Researcher: What surface does the binder cover on the competence protein ComFB, from the FCB group? These are the starting sequences.

Target: MKSKLHNYIEDLIWEHIEEELKLWKDICICDQCRLNIAAHVLNHTKPRYYATQNGYSHYVHDSQSGEQLVADVTLGITAAIRVVAKSPNHDSTLGSE

Binder: NNNGFSENFTPEELIERIAINMRIVAFLLKQYRSADGEEREIAAEAIERKLEEIRLLIERVLQ

Co-folded model of the target and the binder:
């Protein structure tokens, strides 16, 4: 059951996060930080759940939705990076070597 | 998807990405105008980074 319920916002996060991260300098991009960013976005963006192909098509085909949702995710990722970069939750030894 | 070395995008794909990103900036500007405080600062930072992405994409097309 759980593998059949999806949040379209999560799909957009994974589609866009790499490109967004490239625009930032001096931030950690490890897997743990990426997950923390994704979690922050999901907790601060209105979810768009679907469980069927019809639900997915509705989000993709809706004349209002596509680029507005990308903008919302872009804002969310920006906000999340600002938070996560202040308190990276990983080994913070600055591998100066 | 990056299958080749360096630039995997054709000029046509780059132009398409530029157009999309410009529309995203338009949405972000609307959010900036309706926001205040920290939300406004976040919107401004998102806009600046998106503009930098657009600039880099344009440079690749002009090359």

Modeller: A mostly helical patch. The target's V70, A71, L75 and A79 form a nonpolar strip, with L23 and W24 nearby and charged E19, E20, E67 and R82 around the edges. Two binder helices lie across it. Every structure and outcome here is computed, not measured.

Researcher: Substitutions are in the binder, each candidate built on the baseline, the best design so far. What about F27N, E38K and A46L?

Modeller: Predicted affinity falls sharply, and the model cannot place the binder reliably. In helix 1, F27 lies against the target's E67, Q68 and A71, which small, polar asparagine may cover poorly. The other substitutions could matter as much.

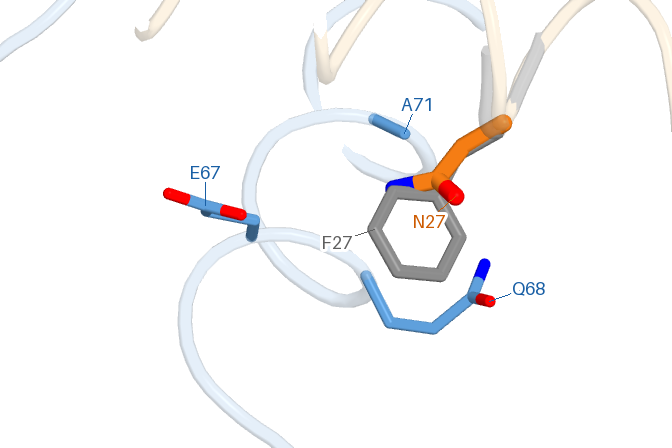
F27N on the earlier pose by target E67, Q68 and A71, with the old side chain gray, the new orange and target residues blue. Each close-up shows one of several predicted models, with close polar atoms joined by dashes; the discussion ignores those that don't recur across predictions.

Researcher: And F27Q, E45W and A46L?

Modeller: Far less likely to bind, by the model, with no dependable pose. Tryptophan cannot keep E45's salt bridge to target R82, and leucine may crowd target T78, where A46 rests.

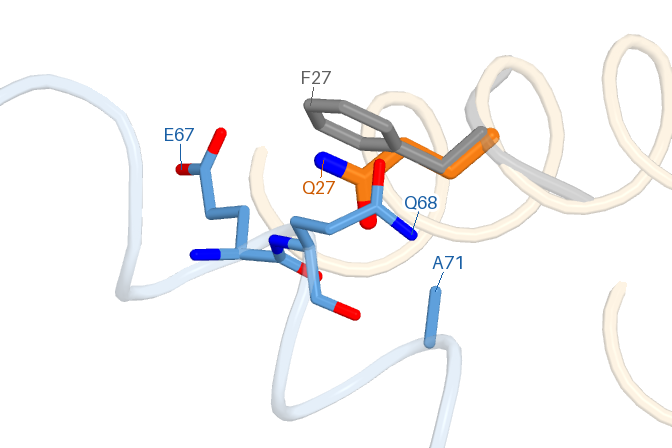
F27Q on the earlier pose, by target E67, Q68 and A71.

Researcher: F27Y, E41I and I42F?

Modeller: Predicted affinity drops steeply, and the placement is uncertain. In helix 2, E41 pairs with target R82 while I42 nestles against target T78, A79 and R82. Removing the charge and enlarging its neighbor may disrupt both.

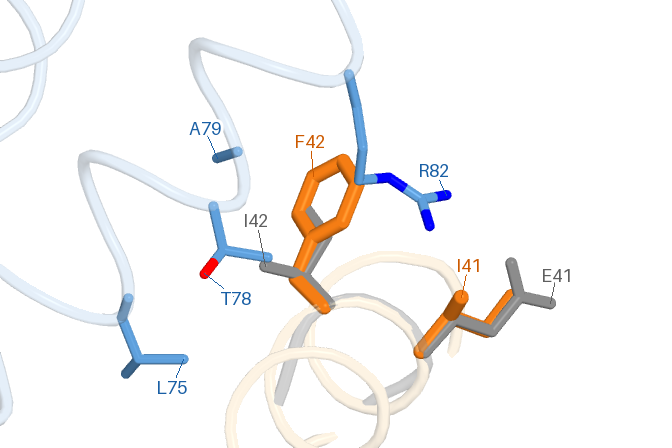
I42F and E41I on the earlier pose, by target L75, T78, A79 and R82.

Researcher: What happens with A43Y, E45L and K50N?

Modeller: A large fall in predicted affinity, without a settled pose. Salt bridges from E45 to target R82 and K50 to target E20 become impossible, and tyrosine adds bulk where A43 grazes target L75.

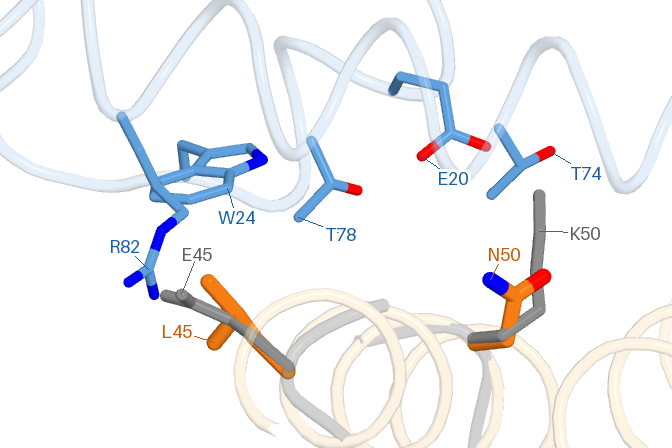
E45L and K50N on the earlier pose, by target E20, W24, T78 and R82.

Researcher: R23H, I24Y and E53Y?

Modeller: The model rates this less likely to bind. Histidine trades the salt bridge to target E67 for a hydrogen bond, and binder Y24 meets target E67 and V70 but loses A71. Y53's new hydrogen bond to target E19 apparently cannot compensate.

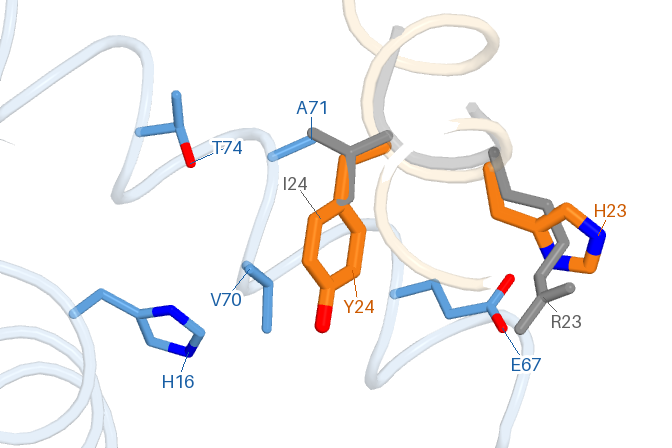
I24Y and R23H near target E67, V70 and A71.

Researcher: How about F27Y, E41R and A43H?

Modeller: Predicted affinity is much lower. Y27 keeps phenylalanine's contacts and hydrogen-bonds to the target's Q64 backbone, but R41 loses the bridge to target R82, which binder E38 picks up. H43 and A46 meet target L75 as L28 leaves it, and I42 leaves target T78, suggesting disturbed packing.

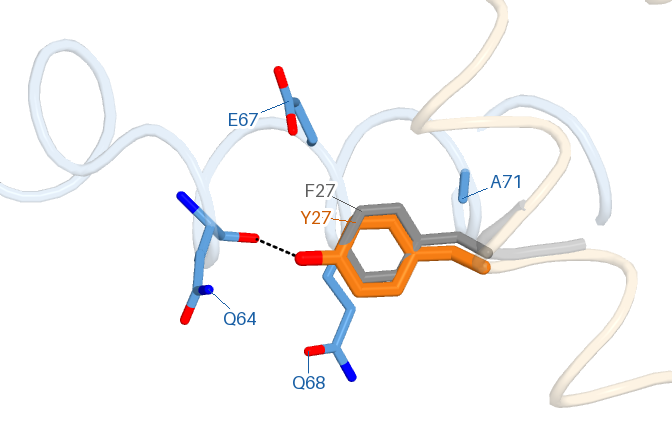
F27Y near target Q64, E67, Q68 and A71.

Researcher: R23E, R49Y and K50Y?

Modeller: Binding is much less likely, by the model, which finds no firm placement. Glutamate could repel target E67, and tyrosine cannot form K50's bridge to target E20. R49's hydrogen bond to the target's L23 backbone is also at risk.

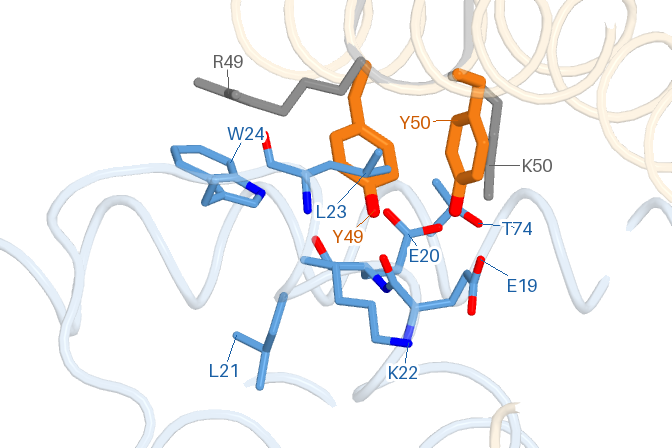
K50Y and R49Y on the earlier pose, by target E20, L23 and W24.

Researcher: And I42E, R49M and K50Y?

Modeller: Predicted affinity falls a long way, and the binder sits differently. Y50 hydrogen-bonds to target E20 and T78, but M49 loses the backbone hydrogen bond, and E42 only brushes target R82 and K86. Charge probably suits isoleucine's niche poorly.

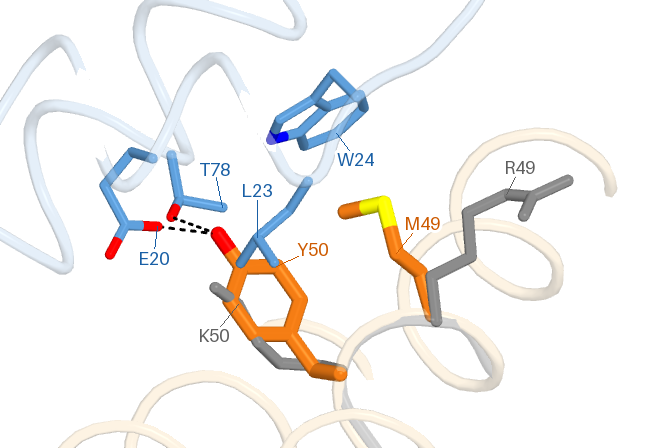
K50Y and R49M near target E20, L23, W24 and T78, with the old binder laid onto the new pose.

Researcher: What do R23L, E45D and R49L do?

Modeller: They lower predicted affinity. The leucines keep their packing but lose the bridge to target E67 and the backbone hydrogen bond. Shorter D45 still pairs with target R82 yet misses W24 and T78, and binder K50 loses its bridge to target E20.

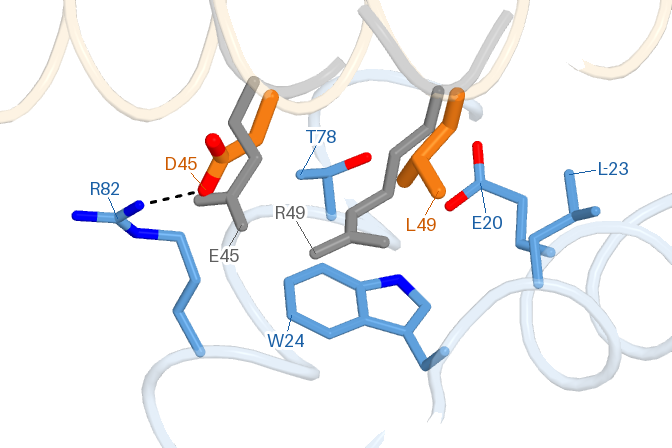
R49L and E45D near target L23, W24, T78 and R82.

Researcher: I24L, F27P and E38Y?

Modeller: Less likely to bind, by the model. Binder L24 keeps target V70 but loses A71, while P27 retains only target A71 and may strain the helix. Y38 adds little contact.

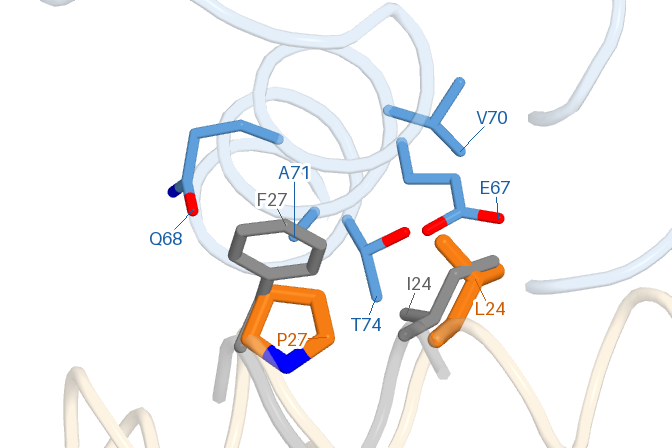
F27P and I24L near target E67, Q68, V70 and A71.

Researcher: F27L, L28Q and I42F?

Modeller: Predicted affinity plunges, and no pose is trustworthy. L28 covers the target's A71 and L75, a greasy spot that probably disfavors glutamine. Phenylalanine may also be too bulky for I42's place.

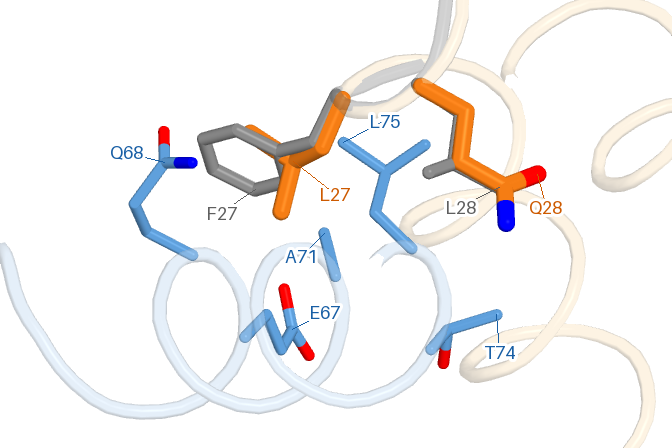
F27L and L28Q on the earlier pose, by target E67, Q68, A71 and L75.

Researcher: What about R23K, A46Y and E53K?

Modeller: The model finds binding far less likely and the placement unclear. Lysines should suit the nearby target acids, so I suspect tyrosine, which may not fit where A46 meets target T78.

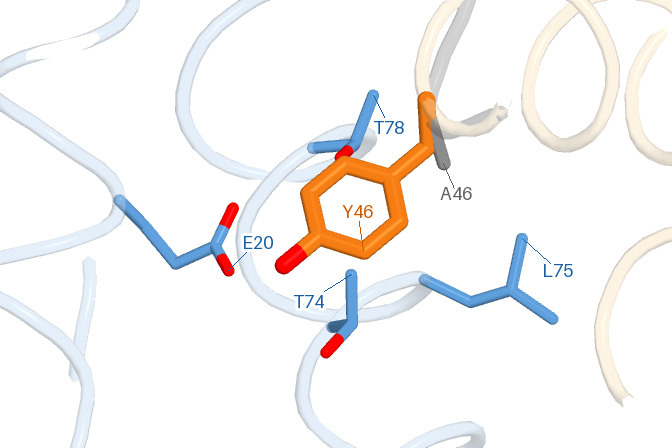
A46Y on the earlier pose, by target T74, L75 and T78.

Researcher: Q31I, R49A and E53K?

Modeller: Predicted affinity falls. K53 turns a like-charge encounter with target E19 into a salt bridge, but A49 gives up target W24 and the backbone hydrogen bond. I31 loses a hydrogen bond to target D72, and L28 slips off target L75.

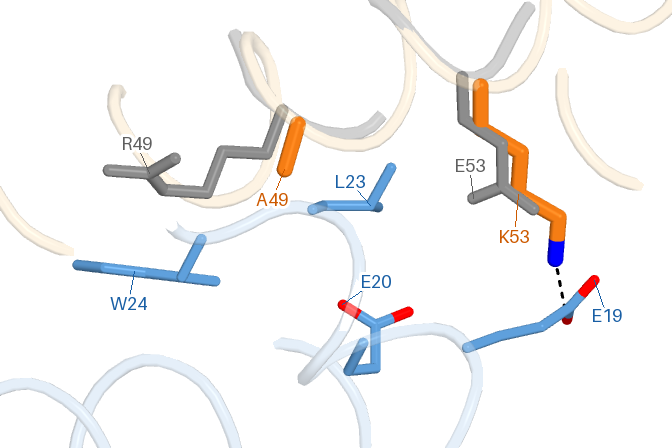
E53K and R49A near target E19, E20, L23 and W24.

Researcher: R23K, I24V and E45M?

Modeller: Predicted affinity is essentially unchanged, so the starting design remains the baseline. Valine keeps target V70 and A71. K23 still touches target E67, and M45 target W24 and R82, both without salt bridges, so those two bridges seem dispensable here.

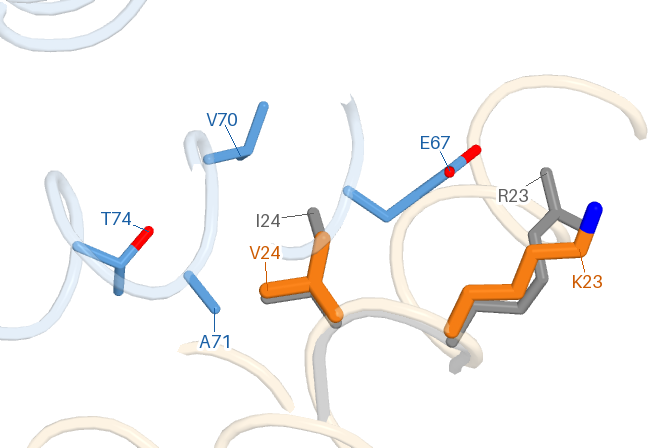
I24V and R23K near target E67, V70 and A71.

Researcher: And N2P, Q31H and R49K?

Modeller: This is more likely to bind, by the model, and becomes the baseline. K49 preserves arginine's backbone hydrogen bond and packing against target L23 and W24. H31 keeps target L75 but loses D72, and P2, in a loop, makes no lasting contact. These contacts don't explain the gain.

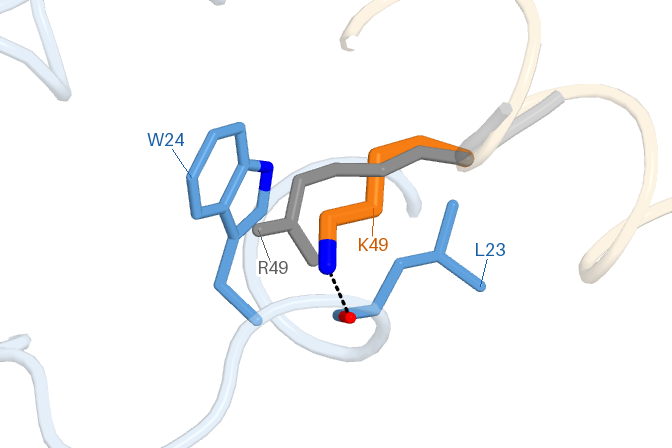
R49K near target L23 and W24.

Researcher: F5Y, I20L and L56P?

Modeller: Predicted affinity declines. Binder L20 gains packing against target E67, while Y5 stays off the interface. P56 loses a faint contact with target L23 and may destabilize helix 2.

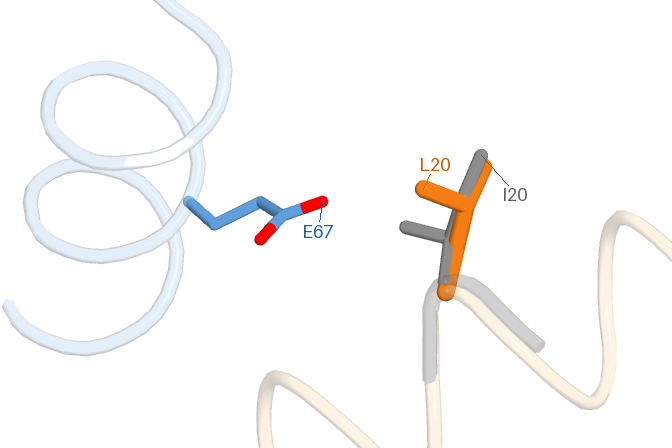
I20L near target E67.

Researcher: I20T, F27L and E52L?

Modeller: Predicted affinity rises, and all three carry into the new baseline. L52 packs against target L23, which glutamate only skimmed. L27 keeps target E67 and A71 while shedding Q64 and Q68, and T20, like isoleucine, just grazes target E67. The added nonpolar contact plausibly helps, though no candidate isolates it.

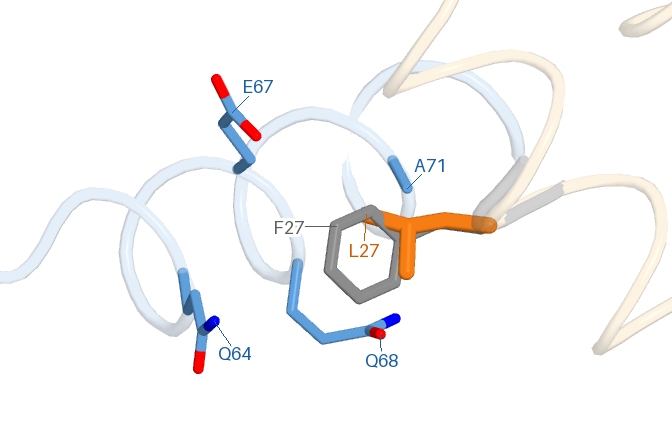
F27L near target Q64, E67, Q68 and A71.

Researcher: E38M, E41D and A46E?

Modeller: Much less likely to bind, by the model, with no reliable pose. Aspartate may fall short of target R82, and glutamate puts bulk and charge against target T78. E38 had little contact to lose.

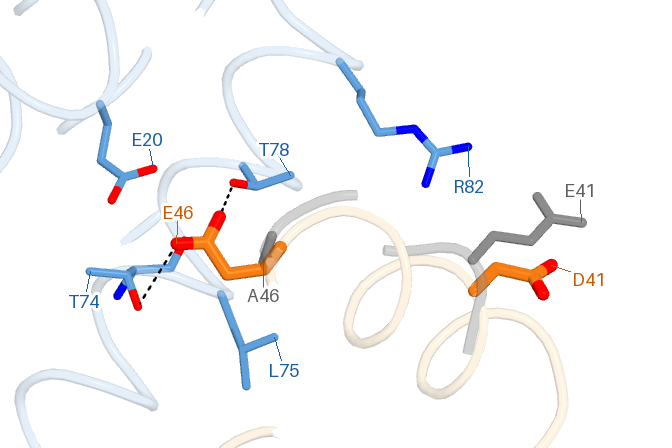
A46E and E41D on the earlier pose, by target T78 and R82.

Researcher: Which design is best overall?

Modeller: The one carrying N2P, I20T, F27L, Q31H, R49K and E52L. Its predicted affinity is far above the start's, and its modelled interface is confident.

Final binder: NPNGFSENFTPEELIERIATNMRIVALLLKHYRSADGEEREIAAEAIEKKLLEIRLLIERVLQ

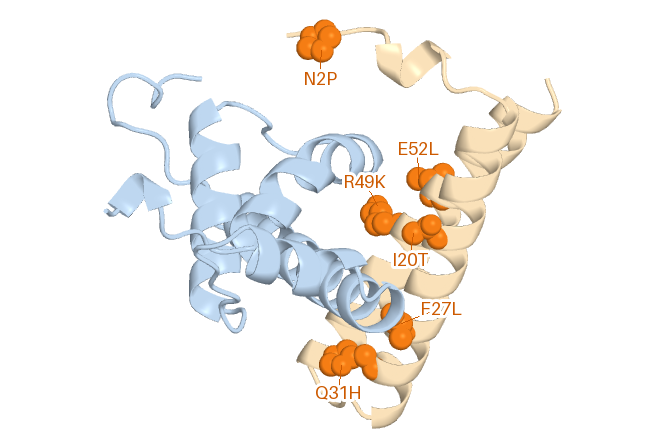
The final complex, target pale blue and binder pale orange, with side chains that differ from the start as orange spheres.

Researcher: So what does this target want from a binder?

Modeller: The predictions favor moderately sized nonpolar side chains along its strip: isoleucine or valine at binder position 24, leucine or phenylalanine at 27, leucine at 28 and isoleucine at 42. Position 46 seems best kept small against target T78. Around target L23 and W24, they favor lysine or arginine at 49, hydrogen-bonding to the backbone, and leucine at 52.

At the edges, they favor keeping binder E41 paired with target R82 and binder K50 with target E20, while positions 23 and 45 tolerate lysine and methionine respectively. They argue against bulk or charge at 42 and 46, polar residues at 27 and 28, and prolines within the helices. Because substitutions always come in groups, each preference is an inference.